# Design review: an antibody Fv against a bacterial DUF4325 protein

A phenylalanine on a helix marks this site on the target, a bacterial DUF4325 domain-containing protein. Aliphatic, small polar and charged residues make up the rest.

Target sequence: MRIELKKFGNNLSSRPAGKEAYLSARAYILPKDKNEKVEIDFTGVDVLTPSWADEFLTPIKKEFGDNLVLLPSNNVTIKSTLEFLEEIK

Starting Fv: VH: EVQLVQSGAEVKKPGASVKVSCKASGYTFTDYVMHWVRQAPGQGLEWIGYINPSNGKTTYRRKFQGRVTMTADTSTSTVYMELSSLRSEDTAVYYCARDVEPRLPIGMGYWGQGTLVTVSS VL: DVQVTQSPSSLSASVGDRVTITCRSSQSPEDISRLLPPSWYLHKPGKAPQLLIYEASTRASGVPDRFSGSGSGTDFTLTISSLQPEDFATYYCQQTYGKTLTFGQGTKVEIK

A model of the two together, with the target as the first chain:
């Protein structure tokens, strides 16, 4: 399963927006089998903030564990946000 | 609804320590990090560090490393900041501030009333 | 640590004016990819600071929509579209680098 985050917008900011995106993905996109791989594609995303990412990515990581794969990105704001979320754990 | 009530003003001599308390109410205490910020007379705001009350983990600005200790008491919903080896330049108003976001140190959304600490010989 | 510089350091303005304040972070040899979107604060003497904007552009609860934030990378802007009497204050940006936070030196907005 590959999720293109750009379908939620190219400016992914705010916790309420991240929560809405997660609930939508859980209802219509995420596999019910938690052993399936879930790949996150950041292509076309200009901004990803820590609050949005914490509402969207954190619960998916909890559900799918090592089956969640974050595809590489050259976007500095995405790299900064992902690294920040790992450091504050 | 969110309230942060700080301990009263302190007057200290150089070389002493000060411990300022910040009692939180109106939210789940362990869900948000607590920052400490100070403002010396005629100066801007200076971030000191934060504590995560859920696990006691702290992050301090390098300038204060070795002189500052932050603690949290979950039974009283109170955060403490202790600053040791006081100097006259530590004279400031000290604020506690709860983060605006749960779990993350993003921005200081709710502030205590401030505690004036005066260091004079 | 990064240095955070605001421009201007002070300005004089009238009620109704559009005010723009910029926040620039110095590049550290350690890594610019560790910069996170900044926050903006309003501060009046004798009162606690007030959060206006966080994560570059999100308004804090209860903050009027005349306050907006924008920018990217190392350069960010706070805009007040129509200055009100209660807006005369000192404004601070706050940059995050890794897990540490740094305030800019402040911008004093005074009545003309």
């Amino acid at each position: 399963m590959r999720i293109e985050l750009k379908k939620f917008g190219n400016n992914l900011s705010s916790r309420p927006a991240g929560k809405e995106a997660y609930l939508s993905a859980r209802a219509y996109i995420l596999p019910k089998d938690k052993n399936e791989k879930v790949e996150i594609d950041f292509t076309g995303v200009d901004v990803l903030t820590p609050s949005w990412a914490d509402e969207f990515l954190t619960p998916i990581k909890k559900e799918f564990g090592d089956n969640l794969v974050l595809l590489p990105s050259n976007n500095v704001t995405i790299k900064s946000t992902l690294e920040f979320l790992e450091e504050i754990k | 609804e969110v309230q942060l009530v700080q301990s009263g003003a302190e007057v200290k001599k150089p070389g002493a320590s000060v411990k300022v308390s910040c009692k939180a109410s109106g939210y789940t205490f362990t869900d948000y990090v607590m920052h400490w910020v100070r403002q010396a007379p005629g100066q801007g705001l200076e971030w000191i560090g934060y504590i995560n009350p859920s696990n006691g983990k702290t992050t301090y600005r390098r300038k204060f490393q070795g002189r500052v200790t932050m603690t949290a008491d979950t039974s009283t919903s109170t955060v403490y900041m202790e600053l040791s080896s006081l100097r006259s330049e530590d004279t400031a108003v000290y604020y506690c501030a709860r983060d605006v976001e749960p779990r993350l140190p993003i921005g200081m959304g709710y502030w205590g009333q401030g505690t004036l600490v005066t260091v004079s010989s | 640590d990064v240095q955070v510089t605001q421009s201007p350091s002070s300005l004089s303005a009238s009620v109704g004016d559009r005010v723009t304040i910029t926040c620039r972070s110095s590049q550290s040899p350690e890594d610019i990819s560790r910069l996170l979107p900044p926050s903006w604060y309003l501060h009046k003497p004798g009162k606690a600071p007030q959060l206006l904007i966080y994560e570059a552009s999100t308004r804090a609860s209860g903050v009027p929509d005349r306050f907006s934030g924008s920018g990217s990378g190392t350069d960010f802007t706070l805009t007040i579209s129509s200055l009100q009497p209660e807006d005369f204050a000192t404004y601070y940006c706050q940059q995050t680098y890794g897990k540490t936070l740094t305030f800019g030196q402040g911008t004093k907005v005074e009545i003309k």

All structures and binding effects described here are calculated, with none measured. Numbering is sequential along each chain. Binder residues are labelled VH or VL, and unlabelled residues belong to the target.

## 1. VH 103, VL 34 and VL 37

Glycine in place of VH Arg103, proline in place of VL Arg34 and phenylalanine in place of VL Pro37 are together predicted to boost binding. VL Pro37 only grazes Pro50, whereas the aromatic ring lies against Val47, Leu48, Thr49, Pro50 and Thr77. VL Pro34 trades a salt bridge with Glu87 for packing on Ser80. VH Gly103 gives up salt bridges to target Asp54 and Glu55 but removes a positive charge near Arg15. Added packing and reduced repulsion may both help. This variant becomes the baseline.

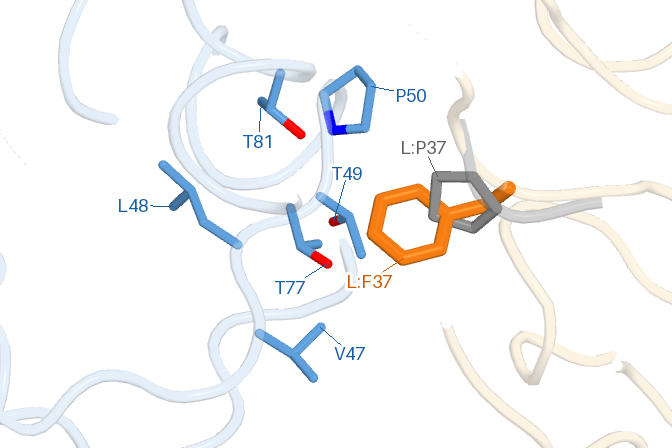
Phenylalanine (orange) in place of VL Pro37 (gray), with target Val47, Leu48, Thr49 and Pro50 in blue. Only one of the repeated predictions is pictured each time, with dashes for its possible hydrogen bonds; a bond that most other predictions lack is treated as absent in the text.

## 2. VL 36 and VL 37

With isoleucine in place of VL Leu36 and tyrosine in place of VL Phe37, computed binding goes down. The isoleucine exchanges Thr81 for Pro50, while the tyrosine loses Leu48 and Pro50. Its hydroxyl may shift the ring, though either mutation could be responsible. The baseline stands.

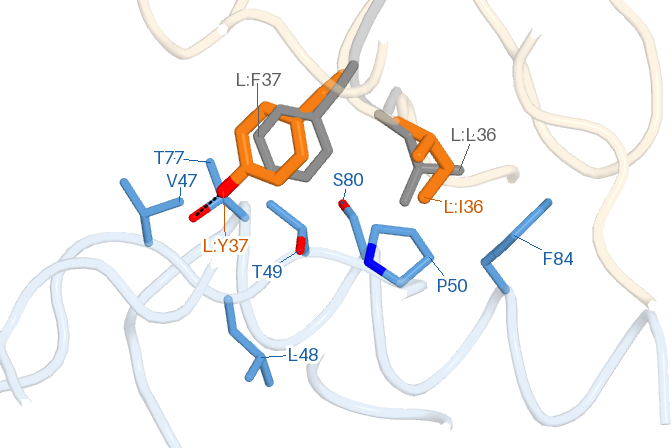
Isoleucine in place of VL Leu36 and tyrosine in place of VL Phe37, with target Val47, Pro50 and Phe84.

## 3. VH 104 and VL 55

The calculation disfavors methionine in place of VH Leu104 combined with serine in place of VL Glu55. Methionine reaches beyond Pro50 to Asp54, Phe84 and Ile88. The short serine, however, loses the glutamate's packing on Thr49 and its hydrogen bonds to the Ser51 side chain and backbone, which may outweigh that gain. Neither mutation is kept.

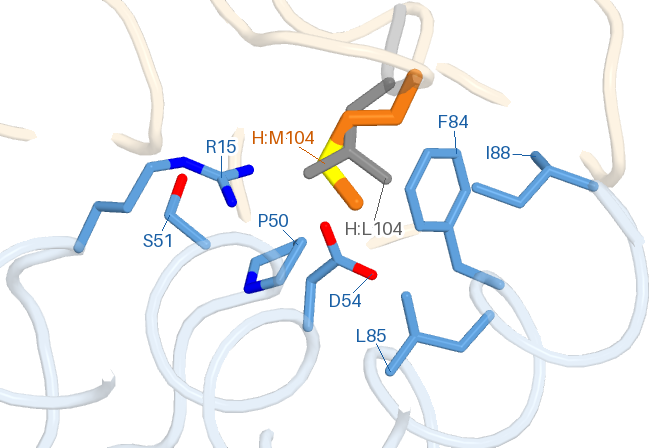
Methionine in place of VH Leu104, among target Pro50, Asp54, Phe84 and Ile88.

## 4. VH 105 and VL 37

Methionine in place of VH Pro105 and threonine in place of VL Phe37 are predicted to diminish binding greatly. In the baseline, the proline rests on Phe84 and Ile88, and the phenylalanine covers Val47 through Pro50. The variant cannot be placed reliably on the target, so loss of that packing is only a plausible explanation.

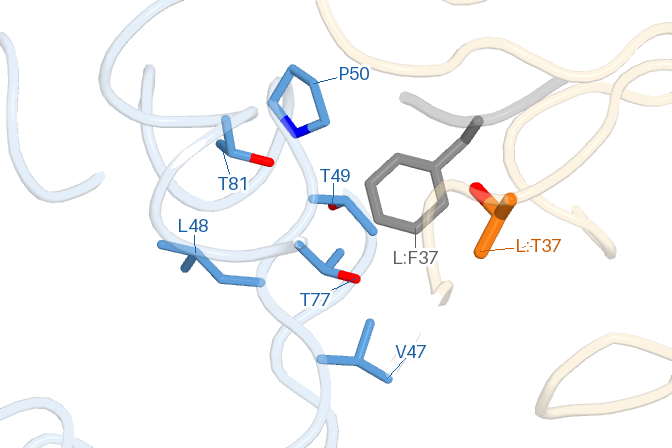
Threonine in place of VL Phe37, with target Val47, Thr49 and Pro50.

## 5. VL 30 and VL 34

Computed binding goes up with leucine in place of VL Glu30 and arginine in place of VL Pro34. Neither side chain at VL 30 holds a steady contact, and the arginine merely brushes Ser80. Nearby, VL Ile32 gains packing on Val76 and VL Ser33 a backbone hydrogen bond to Ser80, while VL Phe37 leaves Thr77. The benefit may come indirectly, from the shape of CDR-L1. Both mutations enter the baseline.

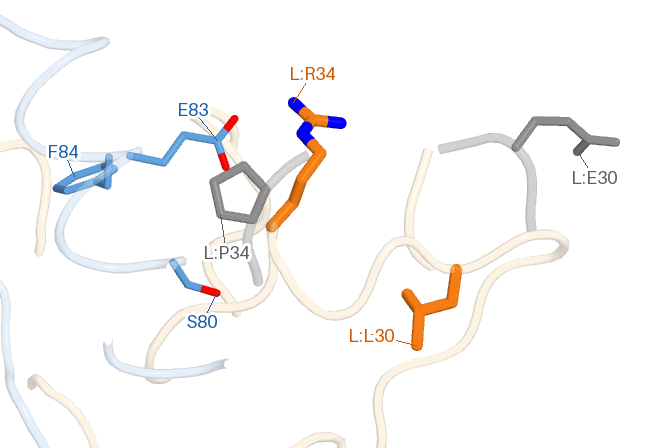
Leucine in place of VL Glu30 and arginine in place of VL Pro34, with target Ser80, Glu83 and Phe84.

## 6. VH 57 and VL 37

Aspartate in place of both VH Lys57 and VL Phe37 is strongly disfavored by the calculation. No dependable complex emerges. The lysine hardly reaches Lys89, so the likelier cause is a short, charged group replacing the ring on the largely nonpolar stretch from Val47 to Pro50.

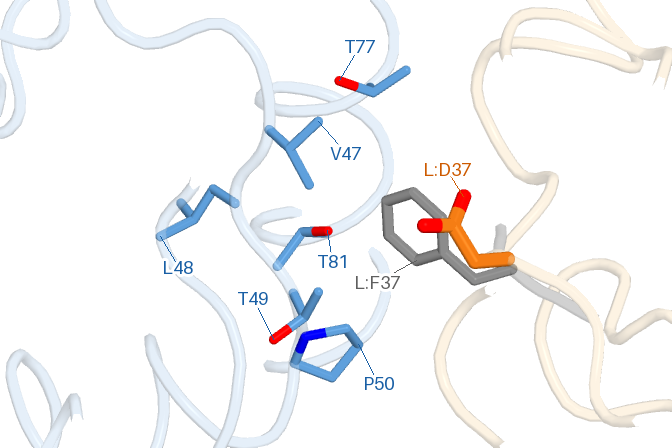
Aspartate in place of VL Phe37, overlaid on the earlier design's pose beside target Val47, Leu48 and Pro50.

## 7. VH 57, VL 36 and VL 37

With tryptophan in place of VH Lys57 and tyrosine in place of both VL Leu36 and VL Phe37, computed binding drops sharply. The tryptophan remains marginal at Lys89. VL Tyr36 leaves Phe84 for Pro50 and Thr81, and VL Tyr37 loses Val47 and Leu48 while gaining Thr77. Adjacent tyrosines may be too bulky to preserve the baseline's hydrophobic packing.

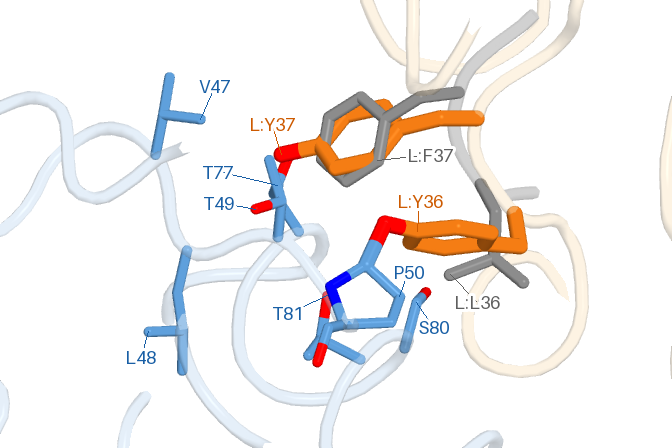
Tyrosine in place of VL Leu36 and VL Phe37, with target Val47, Pro50 and Thr81.

## 8. VH 103 and VL 37

Serine in place of VH Gly103 and histidine in place of VL Phe37 are predicted to diminish binding. Like glycine, the serine only skims Ile88. Histidine retains Val47 but loses Leu48, Thr49 and Pro50, suggesting that a smaller, more polar ring covers this patch poorly. VL Ser33 also loses its hydrogen bond to Ser80.

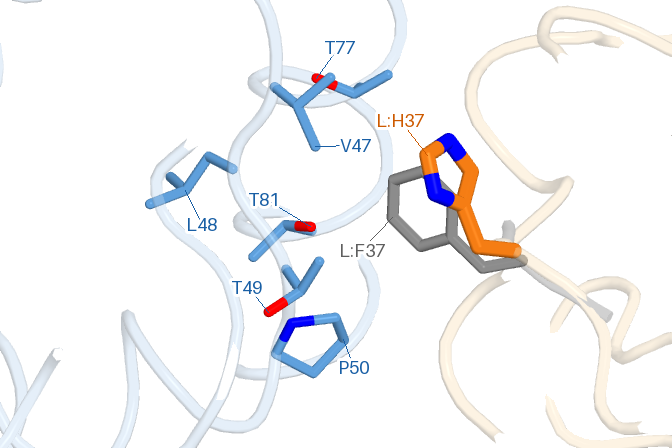
Histidine in place of VL Phe37, with target Val47, Leu48, Thr49 and Pro50.

## 9. VH 106, VL 34 and VL 96

The calculation strongly disfavors the combination of asparagine in place of VH Ile106, serine in place of VL Arg34 and tyrosine in place of VL Thr96. The serine gains a backbone hydrogen bond to Ser80 as VL Ser33 loses its own, and the tyrosine settles against Phe84. Asparagine, though, scarcely meets Phe84, where isoleucine packs. A polar amide beside that ring is a likely cost, although no variant isolates it.

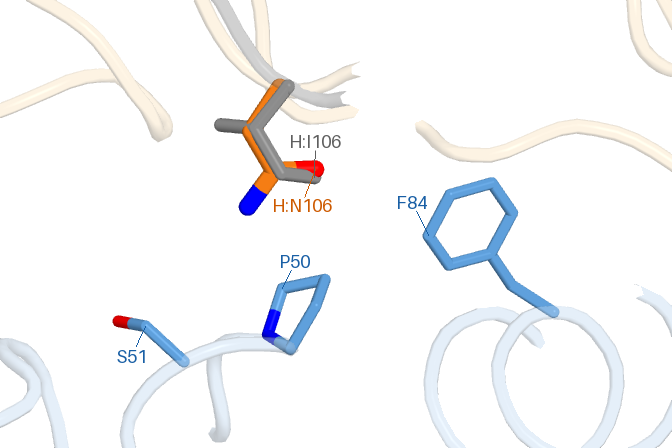
Asparagine in place of VH Ile106, with target Pro50, Ser51 and Phe84.

## 10. VL 35 and VL 36

Glutamate in place of VL Leu35 and histidine in place of VL Leu36 send computed binding far down. Both positions keep their contacts, and histidine adds a hydrogen bond to the Ser80 backbone. Elsewhere, VL Phe37 loses Val47 and VL Glu55 loses a hydrogen bond to Thr49. Stripping water from the new polar groups may cost more than the added bond repays.

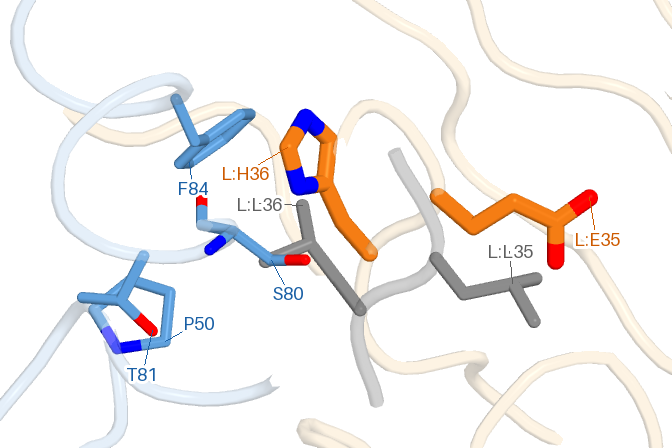
Glutamate in place of VL Leu35 and histidine in place of VL Leu36, with target Ser80 and Phe84.

## 11. VH 104 and VL 37

Valine in place of VH Leu104 and leucine in place of VL Phe37 are predicted to diminish binding substantially. Valine keeps Asp54 and Ile88 but loses Pro50 and Ser51, while VL Leu37 only grazes Val47 and Thr49. VH Ile106 also comes off Phe84. Both replacements are nonpolar but smaller, so reach and shape appear to matter alongside hydrophobicity.

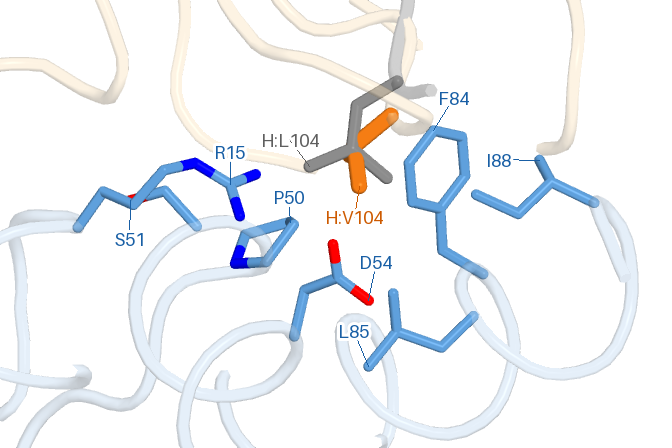
Valine in place of VH Leu104, with target Pro50, Ser51, Asp54 and Ile88.

## 12. VH 33 and VL 34

Isoleucine in place of VH Val33, together with proline in place of VL Arg34, is favored by the calculation. VH 33 has no lasting target contact either way, and VL 34 still only brushes Ser80. VH Leu104 gains Leu85, and VL Leu35 gains Pro50 and Phe84. In exchange, VL Ile32 leaves Val76, and VL Ser33 and VL Leu35 lose backbone hydrogen bonds to Ser80. Indirect hydrophobic repacking may explain the gain. This variant is the new baseline.

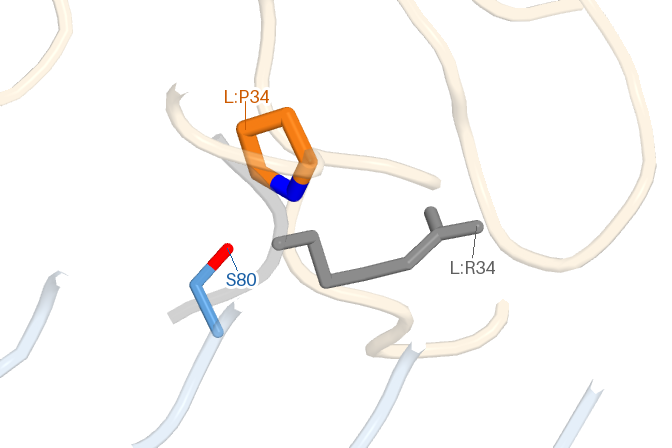
Proline in place of VL Arg34, beside target Ser80.

## 13. VL 36 and VL 98

Computed binding falls steeply with valine in place of VL Leu36 and lysine in place of VL Gly98. The baseline leucine lies against Val76, Thr77 and Ser80, with a backbone hydrogen bond to Ser80, whereas valine contacts only Phe84. VL Leu35 loses its packing, and VH Pro102 its hydrogen bond to Arg15. The lysine stays peripheral, so the shorter, β-branched valine seems the likelier cause.

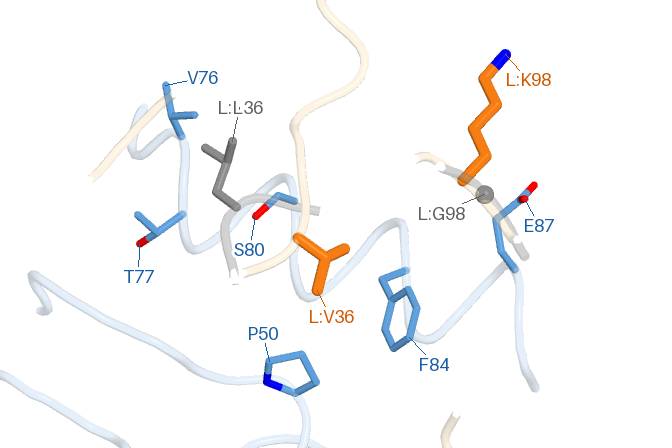
Valine in place of VL Leu36 and lysine in place of VL Gly98, with target Val76, Ser80, Phe84 and Glu87.

## 14. VH 102 and VH 104

Aspartate in place of VH Pro102 and asparagine in place of VH Leu104 are heavily disfavored by the calculation. In the baseline, the proline packs against and hydrogen-bonds to Arg15, and the leucine meets Pro50, Asp54 and Leu85. The variant's placement is too uncertain to yield contacts, but CDR-H3 may lose both rigidity and nonpolar packing.

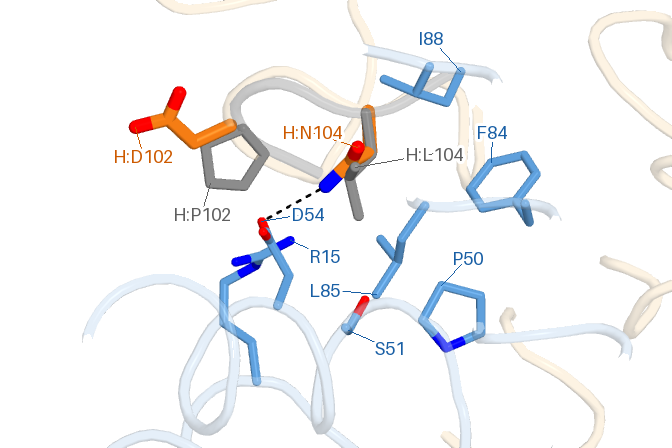
Aspartate in place of VH Pro102 and asparagine in place of VH Leu104, with target Arg15, Pro50 and Leu85.

## 15. VH 102 and VL 35

Aspartate in place of VH Pro102 and tryptophan in place of VL Leu35 are predicted to diminish binding greatly. Aspartate keeps the backbone hydrogen bond to Arg15 but loses the packing and forms no salt bridge. Tryptophan retains Pro50 and Phe84 and adds Ser80, which VL Leu36 loses, perhaps through crowding. VH Leu104 also leaves Leu85.

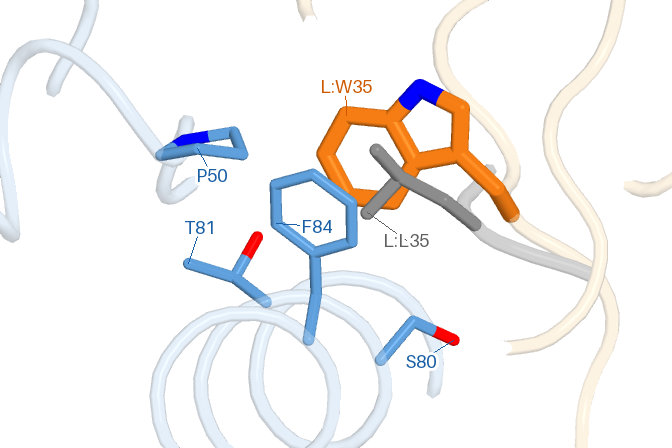
Tryptophan in place of VL Leu35, with target Pro50, Ser80 and Phe84.

## The resulting design

Variant 12 is the best overall, with computed binding far above the start. It carries isoleucine in place of VH Val33, glycine in place of VH Arg103, leucine in place of VL Glu30, proline in place of VL Arg34 and phenylalanine in place of VL Pro37.

Final Fv: VH: EVQLVQSGAEVKKPGASVKVSCKASGYTFTDYIMHWVRQAPGQGLEWIGYINPSNGKTTYRRKFQGRVTMTADTSTSTVYMELSSLRSEDTAVYYCARDVEPGLPIGMGYWGQGTLVTVSS VL: DVQVTQSPSSLSASVGDRVTITCRSSQSPLDISPLLFPSWYLHKPGKAPQLLIYEASTRASGVPDRFSGSGSGTDFTLTISSLQPEDFATYYCQQTYGKTLTFGQGTKVEIK

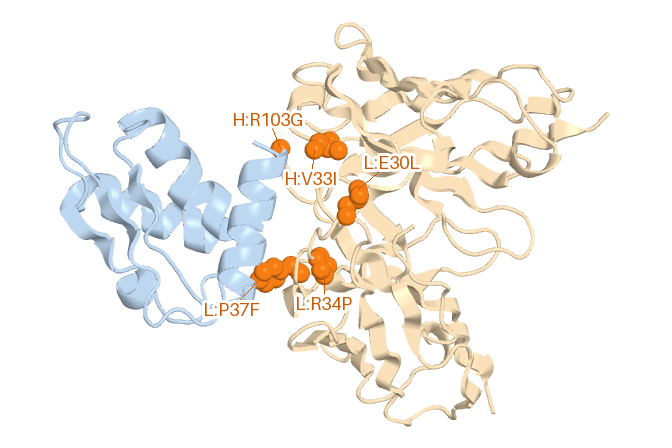
The final complex, with the target pale blue, the binder pale orange and side chains changed from the start as orange spheres.

## What the predictions favor

The predictions favor a fitted nonpolar surface over Pro50 and Phe84, built from VH Leu104, VH Pro105, VH Ile106 and VL Leu35. Beside it, VL Leu36 meets Val76, Thr77 and Ser80, and VL Phe37 spans Val47 through Pro50. Polar contacts complete the interface: VH Glu101 forms a salt bridge with Arg15, the VH Pro102 backbone hydrogen-bonds to that arginine, and VL Glu55 hydrogen-bonds to Ser51. VL 34 looks more permissive, since both proline and arginine appear in favored variants.

Because mutations always come in groups, individual preferences remain inferences. Still, every variant replacing VL Phe37, VL Leu36 or VH Leu104 is disfavored, even with conservative substitutes. The calculations argue for preserving those shapes and against putting charged, polar, shortened or oversized side chains in the nonpolar center.